A tryptophan on one of the target's helices offers a broad aromatic face to any loop that can reach it. The target is a cation transporter from Hyphomicrobiales, possibly just one domain of it, and the binder is an antibody Fv. Every structure and every verdict on binding here is a computational prediction, with nothing measured.

Target sequence: MPYANNADLPDAVRHNLLEHAQDIYREAFNHAFAAHVGDPRQEEGAHRIAWAAVKRSYMKLGGQWVGKADTRRAFRDTARQLRSR

Starting binder: VH: QVQLQESGPGLVKPSETLSLTCTVSGGSISRNYWSWIRQPPGKGLEWIGYIDNRRRTNYNPSLKSRVTISVDTAKNQFSLNLNSVTAADTAVYYCARGGIIFDPDRGLYRIMDVWGQGTPVTVSS VL: DIVMTQSPLSLPVTPGEPASMSCRSSQSLQLFDDNNDLDWYLQKPGQSPQLLIYLASKRYSGVSDRFSGSGSGTNFTLKISRVEAEDVGVYYCMQTLQSSYTFGPGTKVDIK

Modelled complex:
């Protein structure tokens, strides 16, 4: 697990995101990273997936509603697409 | 203001290990990514690898079997070891900070925003 | 590995005039979004490389607005709107999409 705690996240993430957004980033990153061992795009892809997950949830907090099931499913679909490539 | 300075022997014998150290001042080594890059005489730049703030490493596949990058937090330094060198490893070696930029539209990405001045290394008997 | 190529390899320039150089990658530098993981560096004679452009088109802090980057996918361009003597050096593009980061061979810019 690359980031066990939010304190382990890169400073740019910690300084620009509230704690809840950091939780989303960390969980999405770790999940995507674990799904793509051996892929030369593993690290960069995991950061892109993590940010996508945060933007979806942040838009919900900023007035754009997206259900938890929809958010979770979108994350799984994105990770599946990255793995199948 | 972060500054980086490479140090190490300028001459290494074939088959031995090249060991370089990069000293970071004006910032903490425990943050950011830290990279090594080299440039053979009269040639272009070649990325060697990086180490991140959690000591995870990524190496150029052509060098991976011979390279180790490590961090010494107490000395605020990171290091390069390259085993079994040959004349092909003669180059100027640079260390660089992998700065992290956060873009609201594109997210987090790494750049090499601060470089050391470079240290020439010759592999010769 | 992603192979990066640049053209021209040598670019003689006249101060005050525009200059342009290109960079190509063997694979798209986009992942599943429209980001292009390409950076441009300048190495002036006797100096370390310095970052000019990141994410194909964004100027790094302190870089003159005479420099602009463009392109997407596999084809990228760096432009200098008005060349100055201090722009002499070798310009490298670099991909950061894959962890085996690779540089192009460089475009050497010299005054005619």
């Amino acid at each position: 697990m690359p980031y066990a705690n939010n304190a382990d996240l890169p400073d740019a993430v910690r300084h620009n995101l509230l704690e809840h957004a950091q939780d989303i980033y960390r969980e999405a990153f770790n999940h995507a990273f674990a799904a793509h061992v051996g892929d030369p795009r593993q690290e960069e892809g995991a950061h892109r997936i993590a940010w996508a997950a945060v933007k979806r949830s942040y838009m919900k907090l900023g007035g754009q509603w997206v259900g938890k099931a929809d958010t979770r499913r979108a994350f799984r679909d994105t990770a599946r697409q990255l793995r199948s490539r | 203001q972060v500054q980086l300075q490479e140090s190490g022997p300028g001459l290494v014998k074939p088959s031995e290990t090249l060991s370089l150290t990069c000293t970071v001042s004006g910032g903490s080594i425990s943050r950011n990514y830290w990279s090594w890059i080299r440039q053979p005489p009269g040639k272009g730049l070649e990325w060697i690898g990086y180490i991140d703030n959690r000591r995870r490493t990524n190496y150029n596949p052509s060098l991976k079997s011979r390279v180790t990058i490590s961090v010494d937090t107490a000395k605020n330094q990171f290091s390069l070891n390259l085993n079994s060198v040959t004349a092909a490893d003669t180059a100027v070696y640079y260390c660089a900070r992998g700065g992290i930029i956060f873009d609201p539209d594109r997210g987090l990405y790494r750049i090499m925003d601060v470089w050391g001045q470079g240290t020439p290394v010759t592999v010769s008997s | 590995d992603i192979v990066m190529t640049q053209s021209p390899l040598s670019l003689p320039v006249t101060p005050g005039e525009p200059a342009s150089m290109s960079c190509r990658s063997s694979q798209s530098l986009q992942l599943f979004d429209d980001n292009n993981d390409l950076d441009w560096y300048l190495q002036k004679p006797g100096q370390s490389p310095q970052l000019l452009i990141y994410l194909a088109s964004k100027r790094y802090s302190g870089v003159s607005d005479r420099f602009s980057g463009s392109g997407s996918g596999t084809n990228f361009t760096l432009k200098i709107s008005r060349v100055e003597a201090e722009d002499v050096g070798v310009y490298y593009c670099m991909q950061t999409l894959q962890s085996s980061y690779t540089f192009g061979p460089g475009t050497k810019v010299d005054i005619k």

Binder residues carry the prefix H: (heavy chain) or L: (light chain), and target residues carry none. Numbering runs sequentially along each chain, without an antibody numbering scheme.

In the starting model, CDR-H3 lies across Pro10, Ala12, Asn16, His47 and the tryptophan, Trp51. The other heavy-chain loops reach Tyr3, Asp11 and Glu43, while the light chain meets Pro40, Arg41 and Arg48. Each step modifies the incumbent, the best design so far, and is judged against it.

## Step 1: H:Asn53 and L:Asp33

H:N53Y in CDR-H2 comes with L:D33E in CDR-L1. The old residues only graze Asp8 and Arg48, respectively. The pair produces equivalent predicted binding, and the incumbent stays.

H:Tyr53 hydrogen-bonds to Tyr3 and Glu43, while L:Glu33 finds no steady partner. Light-chain packing on Ile49 and Arg41 is reduced, which may offset the new bonds.

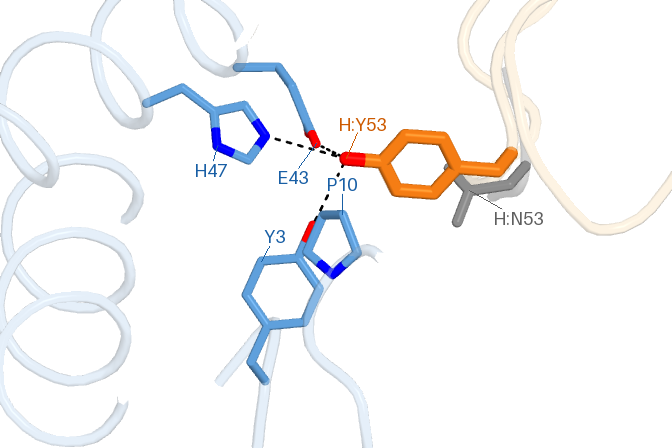
H:N53Y near Tyr3 and Glu43, with the old binder laid onto the new pose, the old side chain gray, the new one orange and target residues blue. The close-ups each come from a single predicted structure, whose polar contacts are dashed; the description keeps to bonds found in a majority of the models.

## Step 2: L:Asn35 and L:Asp37

L:N35W and L:D37W put two tryptophans into CDR-L1. L:Asn35 brushes Arg48, and L:Asp37 forms a salt bridge with it while sitting near the like-charged Glu44. Carrying both replacements, the binder is predicted to interact more weakly, so they are dropped.

The variant cannot be placed reliably on the target. Lost charge pairing and crowding by two large rings are both plausible causes.

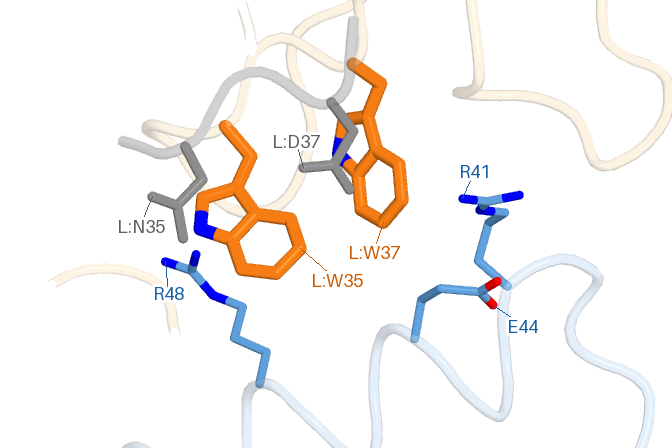
L:D37W and L:N35W with Arg41, Glu44 and Arg48.

## Step 3: H:Arg54 and H:Gly107

H:R54W replaces a CDR-H2 arginine that packs on Tyr3, and H:G107D replaces a CDR-H3 glycine at the edge of Trp51. The variant is predicted to bind less strongly and is set aside.

Its binding mode is uncertain. Both replacements make the binder more negative, which may suit the target's nearby acids poorly, and losing glycine could also strain the loop.

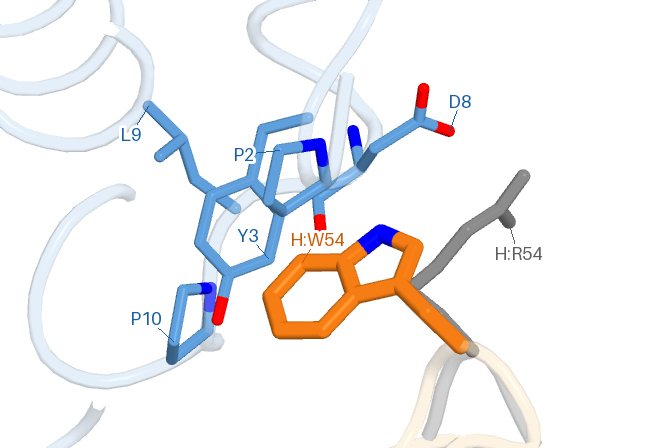
H:R54W laid onto the earlier design's pose, near Pro2, Tyr3 and Asp8.

## Step 4: H:Phe102 and L:Gln98

H:F102P alters the CDR-H3 residue lying against Ala12, Asn16 and Trp51. L:Q98T shortens a CDR-L3 side chain resting on Pro40 and Arg41. With these, the modelled binder holds the target less firmly, and the incumbent remains.

No dependable pose emerges. Proline has little reach and constrains the backbone, so it probably cannot cover the same patch, though the threonine may share the blame.

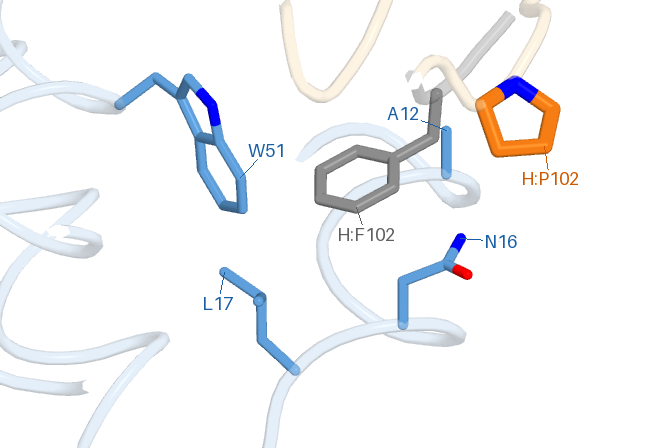
H:F102P laid onto the earlier design's pose, beside Ala12, Asn16 and Trp51.

## Step 5: H:Phe102 and L:Asp37

H:F102A trims the ring that meets Trp51 to a methyl group, and L:D37S removes an acid paired with Arg48. The expected effect on affinity is detrimental, and neither is kept.

Again the complex is poorly defined. Alanine, like proline, may leave too much of the Trp51 patch bare, but the simultaneous loss of a salt bridge prevents a firm attribution.

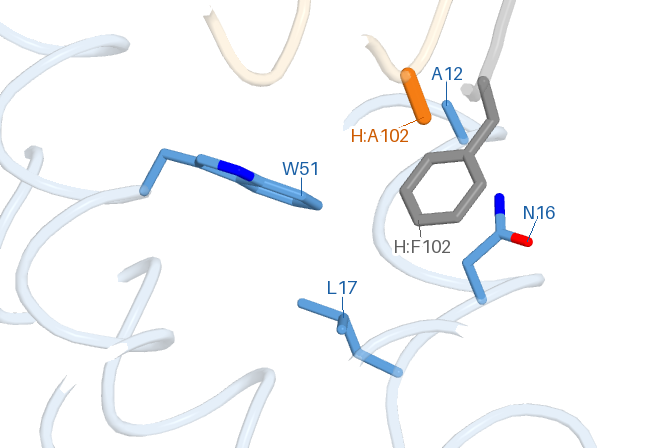
H:F102A with Ala12, Asn16, Leu17 and Trp51.

## Step 6: H:Arg31 and H:Leu108

H:R31K changes the CDR-H1 residue that pairs with Asp11, close to Arg14. H:L108K changes a CDR-H3 leucine packed on Pro10 and His47. Together they appear, in the prediction, to impair binding and are discarded.

There is no trustworthy pose to inspect. Pushing a charged amine into the leucine's largely nonpolar seat is probably costly, and lysine at H:31 also offers fewer hydrogen bonds than arginine.

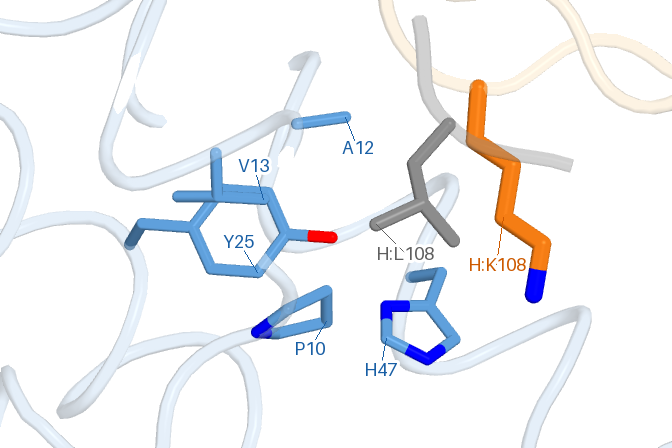
H:L108K among Pro10, Ala12, Val13, Tyr25 and His47.

## Step 7: H:Asp105 and L:Thr96

H:D105I in CDR-H3 accompanies L:T96K in CDR-L3. The aspartate makes a backbone hydrogen bond with Lys55, and the threonine hardly reaches Glu44. Computed binding comes out about equal, leaving the incumbent in place.

H:Ile105 keeps that bond and adds one to Trp51, while L:Lys96 stays marginal. Any side chain can supply a backbone, which may explain why so drastic a change in chemistry matters so little.

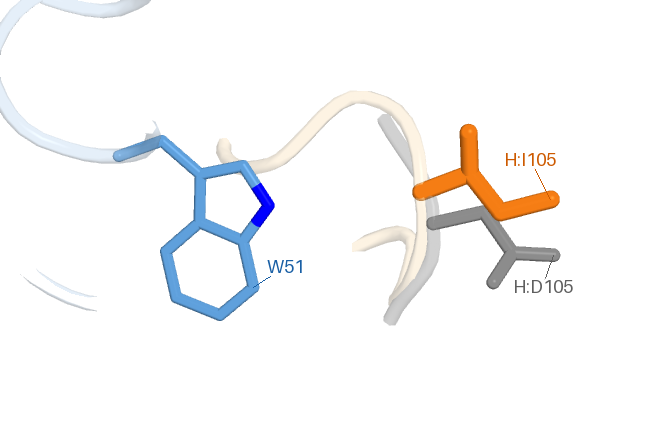
H:D105I beside Trp51.

## Step 8: H:Ile100 and H:Arg106

H:I100Y and H:R106Y both lie in CDR-H3. The isoleucine packs on Ala12, and the arginine skims Arg48 and Trp51. The predicted interaction is stronger, and this variant becomes the incumbent.

H:Tyr100 packs on Pro10 and H:Tyr106 on Arg48, while H:Arg31 gains a hydrogen bond to the Leu9 backbone. Aromatic rings sit well against both proline and arginine, and removing a positive charge beside Arg48 may help too. The two contributions cannot be separated.

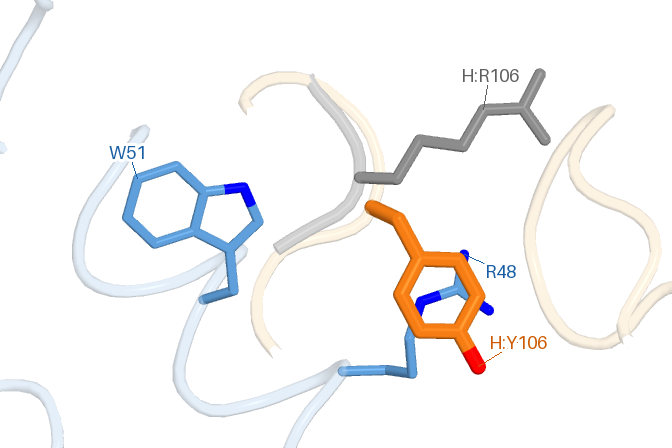
H:R106Y with Arg48 and Trp51.

## Step 9: L:Phe32

L:F32W enlarges a CDR-L1 ring that rests on Arg48 and Ile49. The variant is expected to bind about as strongly, so the phenylalanine stays.

Tryptophan meets the same residues. The position seems to have room for a bigger ring but little additional surface for it to cover.

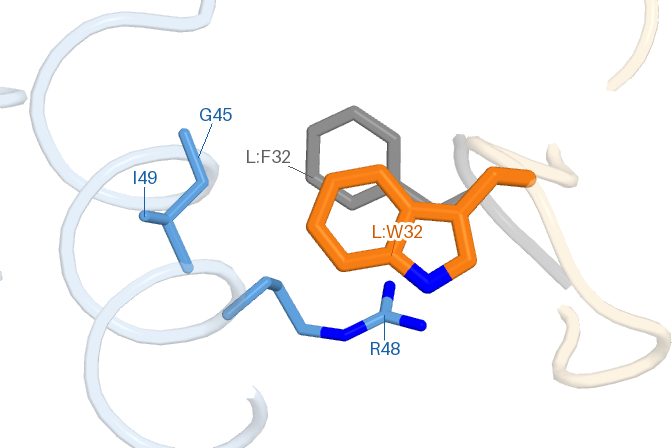
L:F32W against Gly45, Arg48 and Ile49.

## Step 10: H:Arg56 and L:Asp33

H:R56K changes a CDR-H2 arginine that now packs on Phe33 and pairs with Glu43. L:D33A removes an acid now bridged to Arg48. In the model, the binder holds on about as firmly, and the incumbent is unchanged.

H:Lys56 keeps only the Phe33 contact, and L:Ala33 has no lasting partner. Both salt bridges thus seem dispensable here, perhaps because water competes well for such charges.

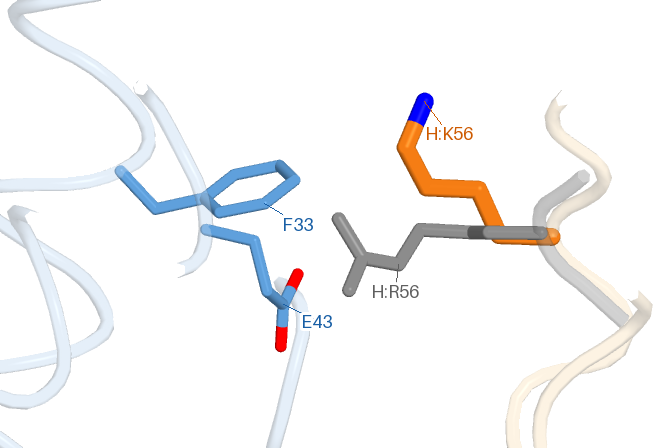
H:R56K with Phe33 and Glu43.

## Step 11: H:Phe102

H:F102L, made alone, replaces the ring packed on Ala12, Val13, Asn16 and Trp51. The predicted effect on affinity is beneficial, and leucine joins the incumbent.

H:Leu102 gives up Val13 but keeps the rest, and elsewhere H:Arg56 settles on Pro2 and L:Tyr101 on Glu44. Considered alongside proline and alanine, this suggests that the patch needs hydrophobic bulk, with a branched, flexible side chain fitting better than a flat ring.

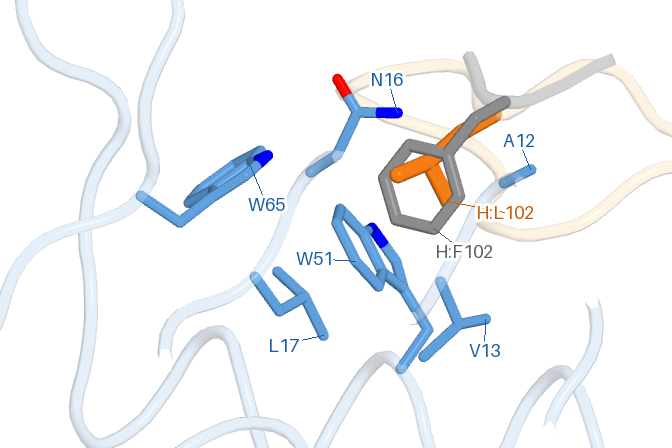
H:F102L with Ala12, Val13, Asn16 and Trp51.

## Step 12: H:Tyr50 and H:Tyr100

H:Y50H changes a CDR-H2 residue in faint contact with Glu43, and H:Y100R removes the ring on Pro10. The prediction shows binding to be severely impaired, and both are rejected.

The variant has no well-defined position on the target. Arginine may be unwelcome near Arg14, or histidine may disturb the support for the antibody's loops; this step cannot tell which.

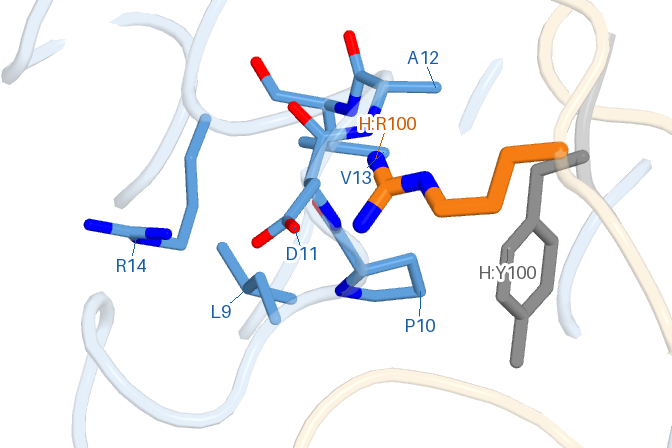
H:Y100R laid onto the earlier design's pose, near Pro10, Asp11, Ala12 and Arg14.

## Step 13: H:Tyr100 and H:Tyr106

H:Y100E and H:Y106T remove the rings packed on Pro10 and Arg48, respectively. The result is roughly equivalent predicted binding, so the tyrosines remain.

H:Glu100 hydrogen-bonds to the backbone of Asp11 and Ala12, and H:Thr106 still packs on Arg48. Those target residues begin a helix, where free backbone amides typically welcome an acid and disfavor a base. That would fit both this result and the arginine variant.

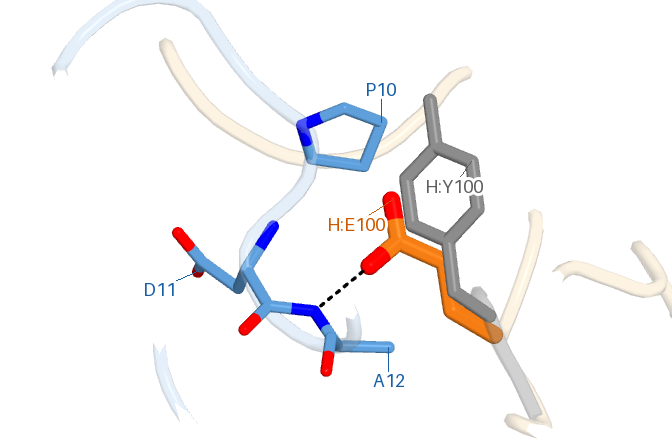
H:Y100E with Pro10, Asp11 and Ala12.

## Step 14: H:Arg56 and H:Tyr106

H:R56K returns, this time with H:Y106L. The arginine now contacts Pro2, Tyr3 and Glu43, while the tyrosine packs on Arg48 and shares a backbone hydrogen bond with it. The modelled interaction matches the incumbent's, and neither replacement is adopted.

H:Lys56 packs on Phe33, and H:Arg54 moves from Asp8 to pair with Glu43, apparently covering for its neighbor. H:Leu106 still packs on Arg48, so aromaticity seems optional there.

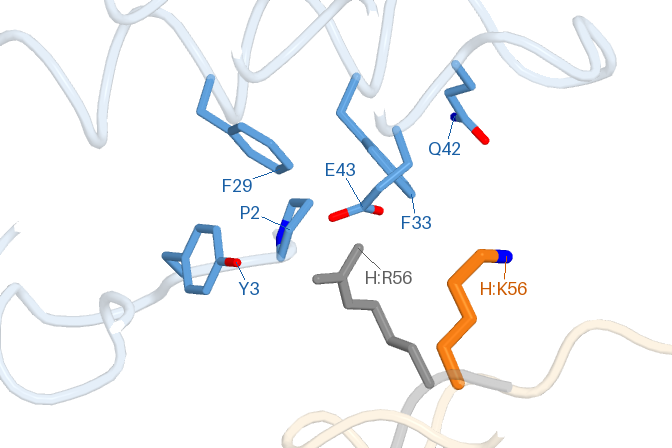
H:R56K near Pro2, Tyr3, Phe33 and Glu43.

## Step 15: L:Asp33 and L:Leu97

L:D33E lengthens the acid paired with Arg48, and L:L97E puts a charge in place of a CDR-L3 leucine packed on Arg41. The variant is predicted to bind more strongly and takes over as incumbent.

The pose shifts, with L:Glu33 bridging to Lys55 and L:Glu97 to Arg41. H:Arg54 leaves Asp8 for Phe33 and Glu43. Acids plausibly complement this basic flank, although L:D33E brought no net gain with a different partner in step 1, and neither replacement is tested alone.

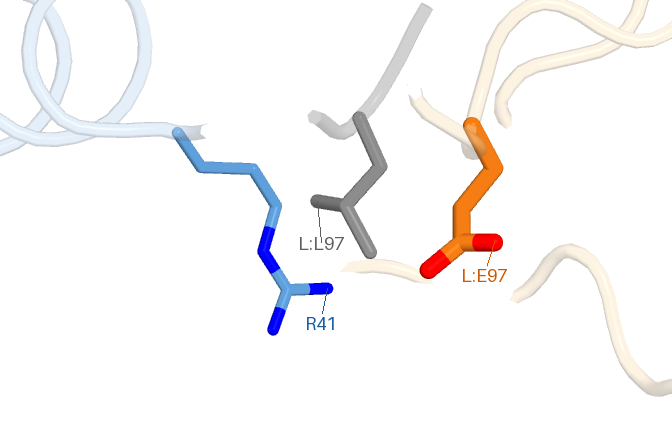
L:L97E beside Arg41.

## Step 16: H:Asn32 and L:Asp37

H:N32D in CDR-H1 comes with L:D37E in CDR-L1. Neither old residue has a steady target contact in the current pose. With them, the binder is predicted to hold the target more firmly, and both are kept.

The new residues make no steady contact either. H:Tyr100 gains a hydrogen bond to His47, and H:Leu108 extends its packing to Ala12 and Tyr25. The effect may be indirect, but the contacts do not explain how it arises.

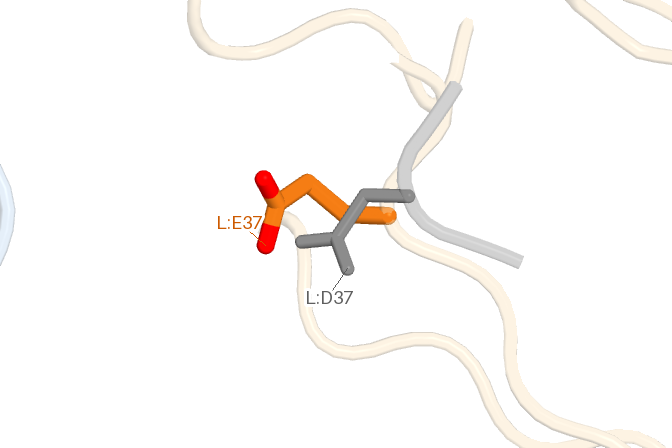
L:D37E, with no target residue close enough to be drawn.

## What the target wants

The best design overall comes from step 16 and carries H:N32D, H:I100Y, H:F102L, H:R106Y, L:D33E, L:D37E and L:L97E. Its interface is modelled with confidence, and its predicted binding is far better than the starting binder's.

Final binder: VH: QVQLQESGPGLVKPSETLSLTCTVSGGSISRDYWSWIRQPPGKGLEWIGYIDNRRRTNYNPSLKSRVTISVDTAKNQFSLNLNSVTAADTAVYYCARGGYILDPDYGLYRIMDVWGQGTPVTVSS VL: DIVMTQSPLSLPVTPGEPASMSCRSSQSLQLFEDNNELDWYLQKPGQSPQLLIYLASKRYSGVSDRFSGSGSGTNFTLKISRVEAEDVGVYYCMQTEQSSYTFGPGTKVDIK

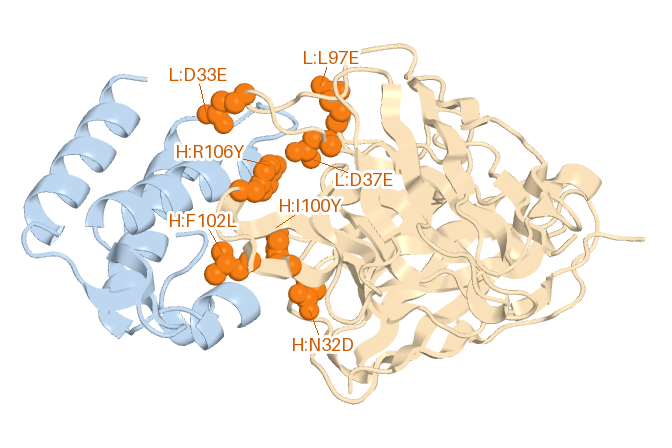
The whole final complex, with the target pale blue, the binder pale orange and side chains that differ from the start as orange spheres.

The predictions favor a hydrophobic center supplied by CDR-H3: leucine at H:102 against Asn16 and Trp51, and leucine at H:108 among Pro10, Ala12, Val13, Tyr25 and His47. Tyrosine suits H:100, against Pro10 and His47, although glutamate is tolerated. At H:106, an uncharged side chain that packs on Arg48 seems sufficient.

Around that center, they favor complementary charge. H:Arg54 and H:Arg56 face Glu43, with lysine acceptable at H:56, and H:Arg110 pairs with Glu44. The light chain brings acids to the basic flank and an aromatic ring at L:32 against Arg48. Individual pairings are fluid: in the final model L:Glu33 is bridged to Arg48, and L:96 through L:98 engage Arg41 by backbone hydrogen bonds.

The predictions argue against alanine or proline at H:102, positive charge at H:100 or H:108, tryptophan at H:54, and bulky rings at L:35 and L:37. Each of these cautions comes from a paired replacement, so none is pinned to a single residue.